# Shaping a minibinder for an FAD/NAD(P)-binding protein

The target is an FAD/NAD(P)-binding domain-containing protein from Sordariomycetes.

Target sequence: MTKTLVVLGAGVAGTSIAHRALKNTVPKAKDLKVIIVTPNTDHYWNLASVRGIVPGQYDDETLFTPLAAAFAQYPKDRYELVIGSAETLNPDASTVVVRTVSGTERTIAYDALVIATGSRARDDMPWKELGTTDQTKARLGALRKQIAAANKIVVAGGGTTGVEVAGEVGFEFGRKKDVYFVIDKELPLGDNIREDVRRLARKELEKLGVKVIDRSKVTGARENGTGKTILQLTNASGATSELEADAYLPTFGLVPNTSFVPANLLDKNGLVRQNTEFKVPGYDSLYVVGDAGDLESSTAYVAGLQATFLSKSLHHRFTGEGKVGTYTPDPKVVAAVTMGRSRGTGQMGTFKLPSLAVWLLKGRYLGTNYNKDAANGKK

Starting minibinder: DDDPEDMSEEELLKQIKKELREEMKEADKKGNGPANRAIFNQIEQIIDGAAKNDDGFDYIFMFF

A model of the two together, with the target as the first chain:
Amino acid sequence: MTKTLVVLGAGVAGTSIAHRALKNTVPKAKDLKVIIVTPNTDHYWNLASVRGIVPGQYDDETLFTPLAAAFAQYPKDRYELVIGSAETLNPDASTVVVRTVSGTERTIAYDALVIATGSRARDDMPWKELGTTDQTKARLGALRKQIAAANKIVVAGGGTTGVEVAGEVGFEFGRKKDVYFVIDKELPLGDNIREDVRRLARKELEKLGVKVIDRSKVTGARENGTGKTILQLTNASGATSELEADAYLPTFGLVPNTSFVPANLLDKNGLVRQNTEFKVPGYDSLYVVGDAGDLESSTAYVAGLQATFLSKSLHHRFTGEGKVGTYTPDPKVVAAVTMGRSRGTGQMGTFKLPSLAVWLLKGRYLGTNYNKDAANGKK
Amino acid sequence: DDDPEDMSEEELLKQIKKELREEMKEADKKGNGPANRAIFNQIEQIIDGAAKNDDGFDYIFMFF
């Protein structure tokens, strides 16, 4: 009698859970099979996308790792990699309907299911994976060409992604092109971040030649007949102006990939409701981790912690070994942000991080020195 | 001269530890010393031994 663990999504959390189940749980649960569902042929290291849009910095081999090869280490009868998307989750029936890339519809019954489908960026920006690996690769390639040809580049959004995108573009082009960074407050980053860290982030971007347009939002965008984008800016007093962009790079507006989940299980922002065991309330066999869940703000690190915790719970579920506890989100502020390839800033709790530390830990490689091992289940 | 890629590994680690100690002194002046001492020690461990085991990898990864 075969038991089935379904993992939806193959980002950081999904691949971690699938590898840990196949390495640690499946050998001790003879009737267990793992089905991994993703529309992507490759694991995408989106953490380096802010540099990946800059021509000449990274190739596709650096950013993408084939999933088929990553899972080939396991017995073929103990897992299945389904290249497709979940279309309908039926929690009361413990089934999910999946559409494969060939167009085949398949109903999969599960003993446990993990939603690890992450999120997507607005305007098909490659800060997160697009619908398929090929679409993400194509978008990166198109952006590289557009940025190379651009005279005027506009980055919008004052969060970590915005600072890092402005920094990478500024580092490469800030003295050759007009690079604008549009933020809604005087300083980038959130109000929960130390003011001196926020001021240093702005200062370092300006040193790279980035022109900060503060206290302003992009409130409209239209294409003209020449392939340029005309942006409407609205400042804090309500005054409007226009800014022409040869390349427009919005860095805000993540949308959770939860369209297959019944609406009554979602919060008002489209996040899947979950408890401290990562279970959807009312459904003992349905779990969510990463960007799709509502428990805490998600980073790659948080997604990894959640995946590690849930993997232990799933091991107990299928083998009886170990113990299941409750997960406690850490409220400590941890932020590291790069400003180009040489500088960074951040904090851990209230402790400010020196630039060289941020460079060593993040900015030097943007994790590309770990991504293959993460995708292959070795880290 | 501020390019970390031009520094040897020894110079880099020495400078990072110097700057961490300077930040710890500033934290002490502001009365945040005890909370920040534990964090300082954790960061120093991450810098010194991050590549040695999976726990070290997890700490490095926390900045993403």

Every structure and outcome here is a computed prediction, untested by experiment.

## Helix 1 and the C-terminal end

The first variant makes the binder substitutions L12F, L13F, E19R and F61W. Its predicted affinity stands below that of the starting design, which remains the baseline. In helix 1, both new phenylalanines reach target L360, while R19 stays against target P354. In helix 3, W61 adds target V12. However, binder I16 loses target A357 and L360, and binder L20 loses target F351, so the added bulk may displace existing packing.

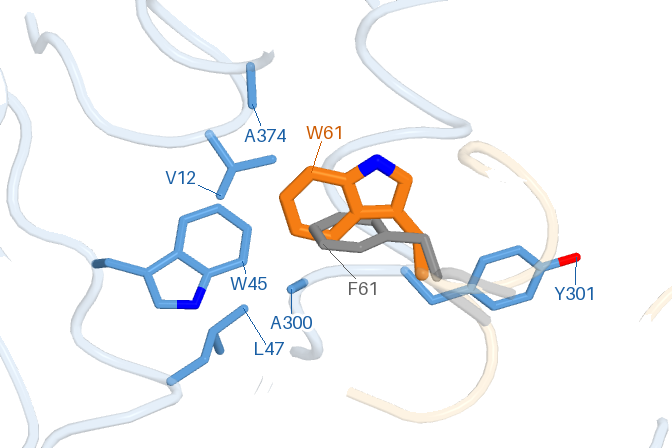
F61W beside target W45, L47 and Y301, with the old side chain gray, the new one orange and target residues blue. The close-ups each come from a single predicted structure, whose polar contacts are dashed; the text counts only contacts that most of the models share.

Next come E19A, F57Y, I60V and M62Q. The thing to know about this set is that it strengthens the predicted interaction. Binder Y57 adds target A374 to its neighbors Y370 and K379, and its hydroxyl may suit that partly polar patch. The smaller A19 and V60 keep their positions' contacts, while Q62 holds target Y301 but gives up M348. No substitution can take sole credit, and all four enter the baseline.

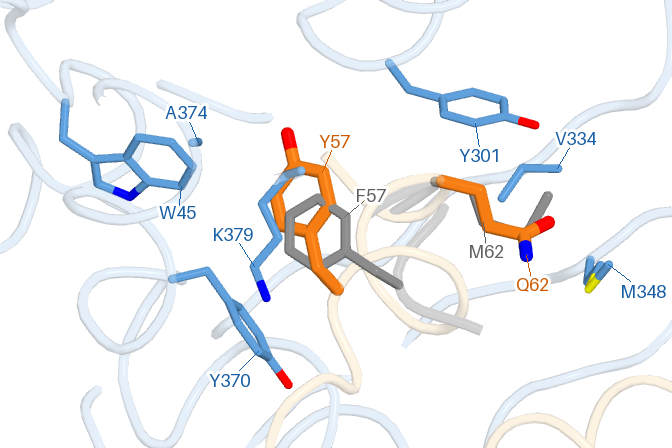
F57Y and M62Q with target Y301, M348, Y370, A374 and K379.

With E23D and F64L, the modelled complex is much looser than the baseline. The binder's terminal F64 lies against target L47, K362 and L366, with a backbone hydrogen bond to A300. Leucine retains only K362 and picks up G367, suggesting that it fills this site poorly. Binder D23 gains a salt bridge to target R194, but may still share the blame.

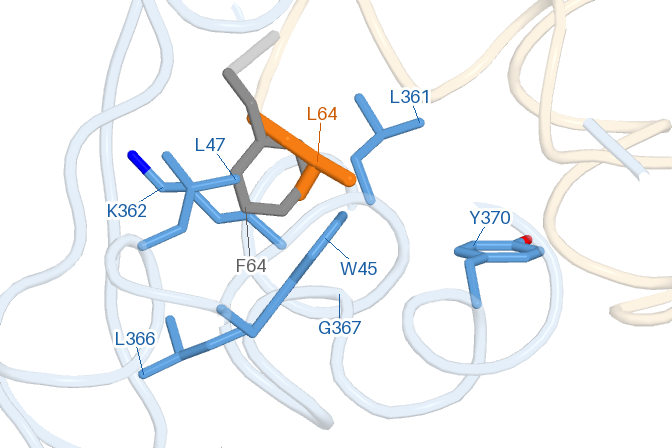
F64L among target L47, K362, L366 and G367.

In the variant with P4K, I43L, Y57K and F64M, the computed bond with the target is weaker. Binder M64 preserves the phenylalanine's contacts, L43 keeps the isoleucine's, and K4 hydrogen-bonds to the backbone of target S342. K57 trades packing against target Y370, A374 and K379 for polar links to N369 and D373. Such links compete with water and may not repay the lost packing.

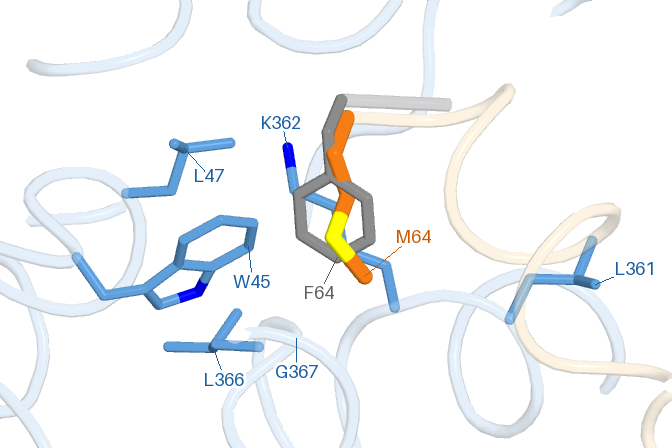
F64M beside target L47, K362 and L366.

Together, Y57L, F61L, F63M and F64Y leave a far weaker binder in the prediction. L57 keeps its position's partners and Y64 retains the terminal packing, but L61 only grazes the target. Binder F63 nestles among target V334, A336, M348, L353 and L361, of which methionine keeps just A336 and L361. Poorer filling of this hydrophobic pocket plausibly contributes.

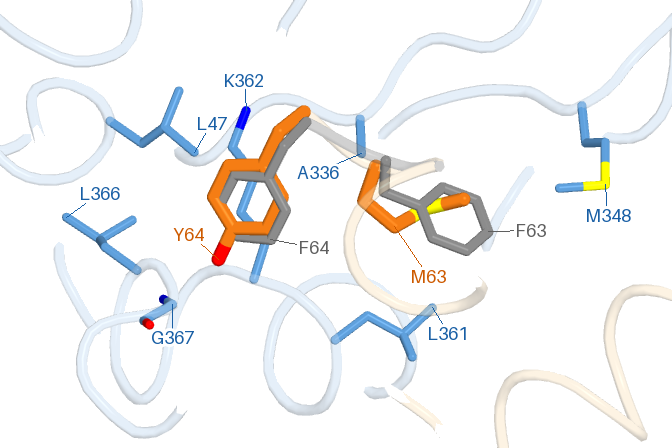
F64Y and F63M with target L47, A336, L361 and K362.

After E23D and F63L, predicted affinity stands far below the baseline. Like methionine, binder L63 loses target V334, M348 and L353, again suggesting that hydrophobicity without the ring's reach is insufficient. The case is not clean, because the shorter D23 also loses target K352, and binder N36 loses its hydrogen bonds to target T350 and F351.

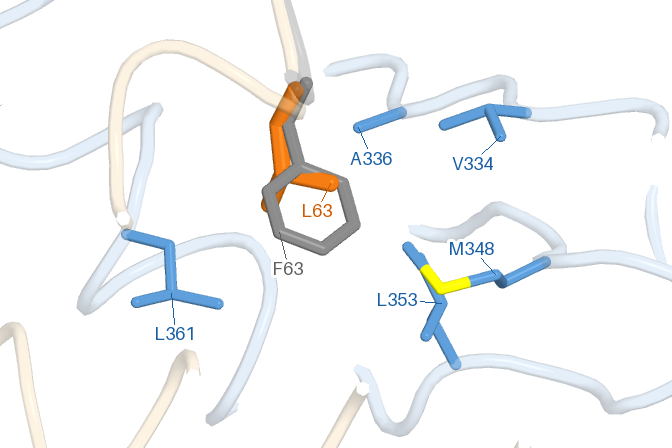
F63L among target V334, A336, M348, L353 and L361.

## The hydrophobic face of helices 1 and 2

The combination of P4M, L13E, L20F and Q42K greatly weakens the predicted interaction. In the baseline, binder P4 rests on target S342, L356 and W359, binder L20 on target F351 and P354, and binder Q42 on target M348. Binder L13 is marginal to the interface. The variant has no reliable bound arrangement, so contacts cannot identify the cause.

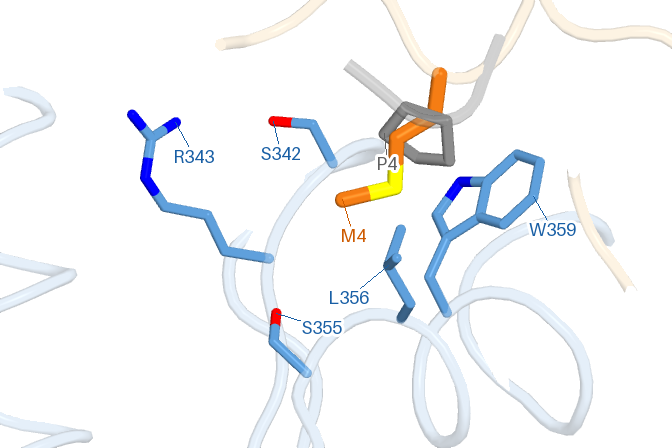
P4M with target S342, L356 and W359.

The complex bearing I16D and F63Y is expected to be much looser, and its geometry is also uncertain. Binder I16 normally meets target L356, A357 and L360, a nonpolar patch where aspartate would be costly to bury. F63Y adds a hydroxyl to a ring with greasy surroundings. Either mismatch could matter.

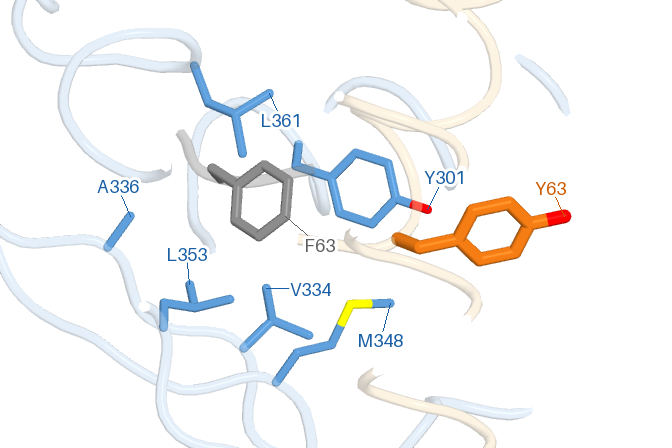
F63Y laid onto the baseline's pose, near target V334, A336, M348 and L361.

In the I16L, L20I, Q42N and F64H variant, predicted binding is far weaker. The substitutions alter side-chain branching in helix 1, shorten a side chain facing target M348 and make the terminal ring more polar. With no dependable placement of the binder, their effects cannot be traced.

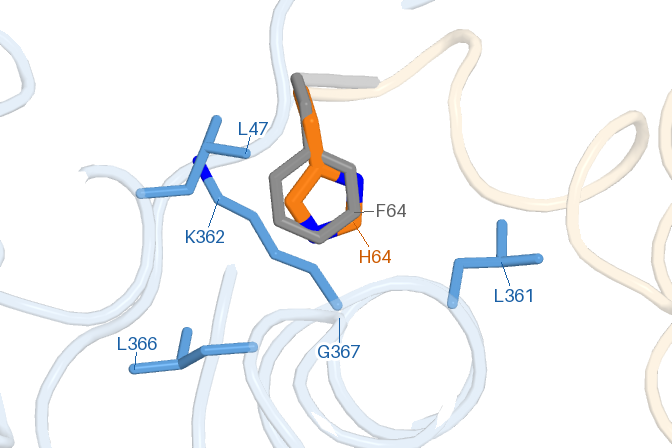
F64H with target L47, K362 and L366.

E22K and F40Y leave a binder predicted to be about as good as the baseline, and neither is kept. Binder position 22 makes no lasting target contact with either charge. At position 40, tyrosine meets target F351 just as phenylalanine does, so this site appears to have room for a hydroxyl.

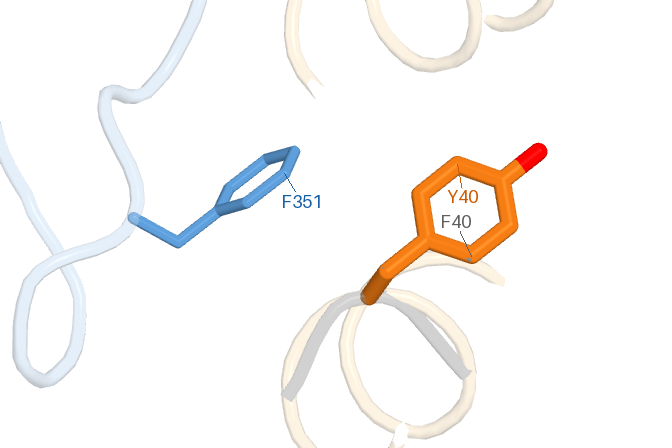
F40Y beside target F351.

## Packing along helices 2 and 3

Computed affinity after G56V and F61W stands roughly level with the baseline, which is retained. Binder position 56 only brushes target Y370 either way. The larger W61 adds target W45 and L47, but binder Y57 loses target A374 and binder V60 loses target Y370. These gains and losses may cancel.

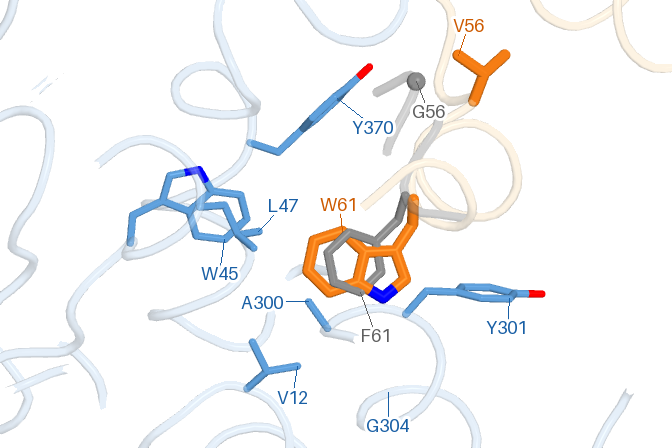
F61W and G56V with target W45, L47, Y301 and Y370.

The thing to know about I43L with Y57M is that it leaves the predicted interaction essentially alone, so the baseline stays. Binder L43 still touches target M348, F351 and L353, and M57 holds target Y370 and K379, suggesting that a ring is optional there. Binder F64 loses its backbone hydrogen bond to target A300 without evident cost.

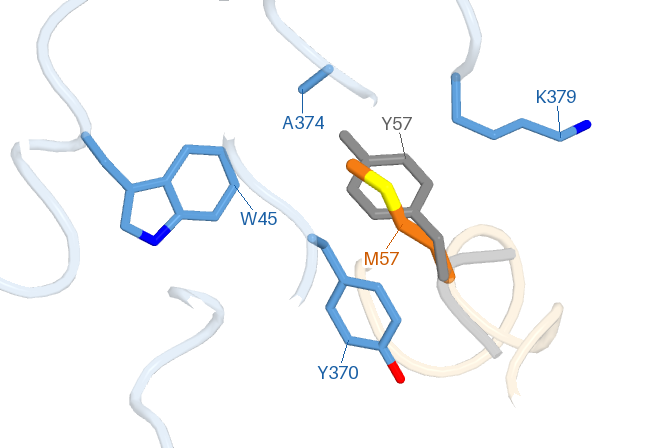
Y57M near target Y370, A374 and K379.

With D2G, L20S, D54I and F63Y, the modelled complex is much looser. Binder G2 makes a backbone hydrogen bond to target R343, and position 54 still has no stable partner. The likelier trouble is lost hydrophobic packing: the small, polar S20 scarcely reaches target F351 and P354, while Y63 only skims target Y301, V334 and M348.

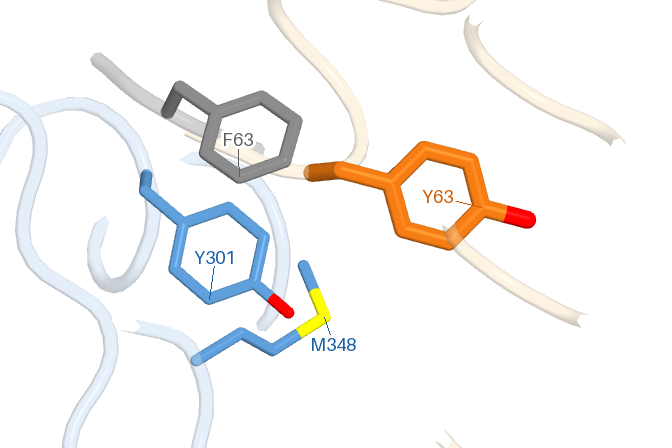
F63Y near target Y301 and M348, with the old binder laid onto the new pose.

In the I39Y and I47V variant, predicted binding is about as strong as in the baseline, and neither substitution carries forward. Binder Y39 keeps target M348 and F351 and extends to K332 and G349. The shorter V47 withdraws from target A357 and L361 and hardly meets L360. One part of helix 2 may gain what another loses.

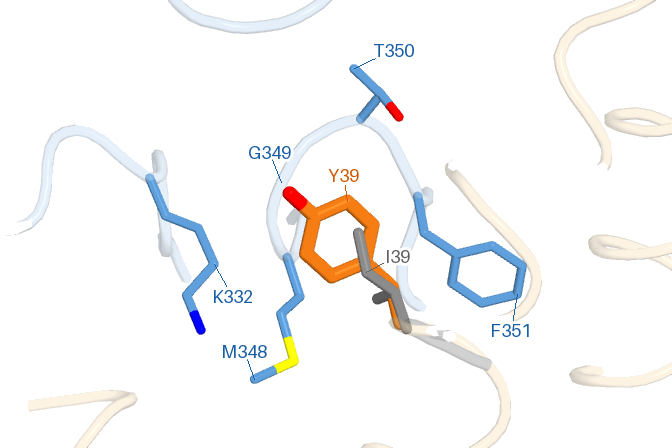
I39Y among target K332, M348, G349 and F351.

## Around target F351 and W45

A27L and F61M leave a stronger binder in the prediction, and both join the baseline. Alanine at position 27 has no consistent target contact, whereas leucine reaches target T350 and F351, plausibly extending the hydrophobic face of helix 1. Nearby, binder E23 gains a salt bridge to target R194 and a hydrogen bond to the backbone of target K352. M61 exchanges target V12, A300 and Y301 for W45. Either substitution could contribute.

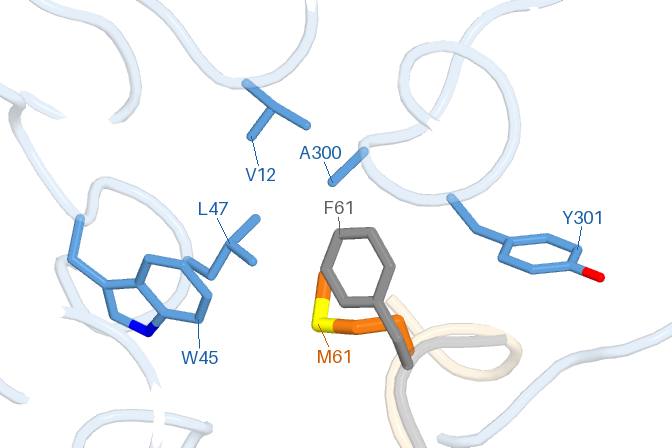
F61M with target V12, W45, A300 and Y301.

After L12R and M61F, predicted affinity stands about level with this new baseline, which is kept. Binder R12 still lies along target L356 and W359, but loses L360 and approaches the positive R364, with which binder E5 now pairs. F61 recovers target V12, A300 and Y301. The tolerated reversal hints that A27L matters more to the preceding gain, though L12R prevents a clean comparison.

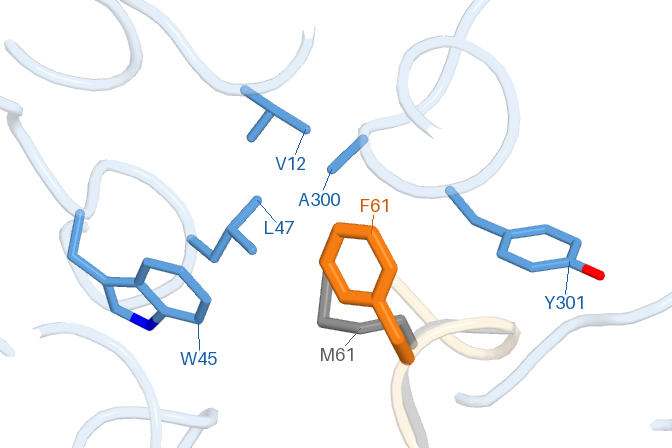
M61F with target V12, W45, A300 and Y301.

## The whole interface

The best design carries E19A, A27L, F57Y, I60V, F61M and M62Q. It is predicted to bind more tightly than the start, with a confidently modelled interface.

Final sequence: DDDPEDMSEEELLKQIKKALREEMKELDKKGNGPANRAIFNQIEQIIDGAAKNDDGYDYVMQFF

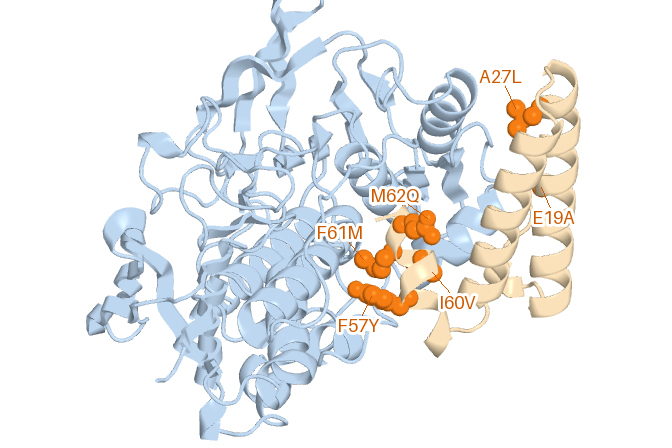
The final complex, with the target pale blue, the binder pale orange and side chains that differ from the start as orange spheres.

The predictions favor phenylalanine at binder positions 63 and 64. The first fills the pocket of target V334, A336, M348, L353 and L361, and the second covers target L47, K362 and L366. Every variant replacing either fares worse, though always alongside other substitutions.

They also favor a broad hydrophobic face, with binder I16, L20, L27 and I43 and an aromatic residue at 40 covering the target from M348 to L360. Binder E23 offers a complementary charge to target R194 at the edge. Elsewhere there is more freedom: binder position 57 accepts tyrosine or methionine against target Y370, and position 61 accepts methionine, phenylalanine or tryptophan.

The predictions argue against small polar or charged residues at binder positions 16 and 20, and against removing or adding polarity to the rings at 63 and 64. Extra bulk looks most promising where it reaches uncovered target surface and leaves those anchors in place.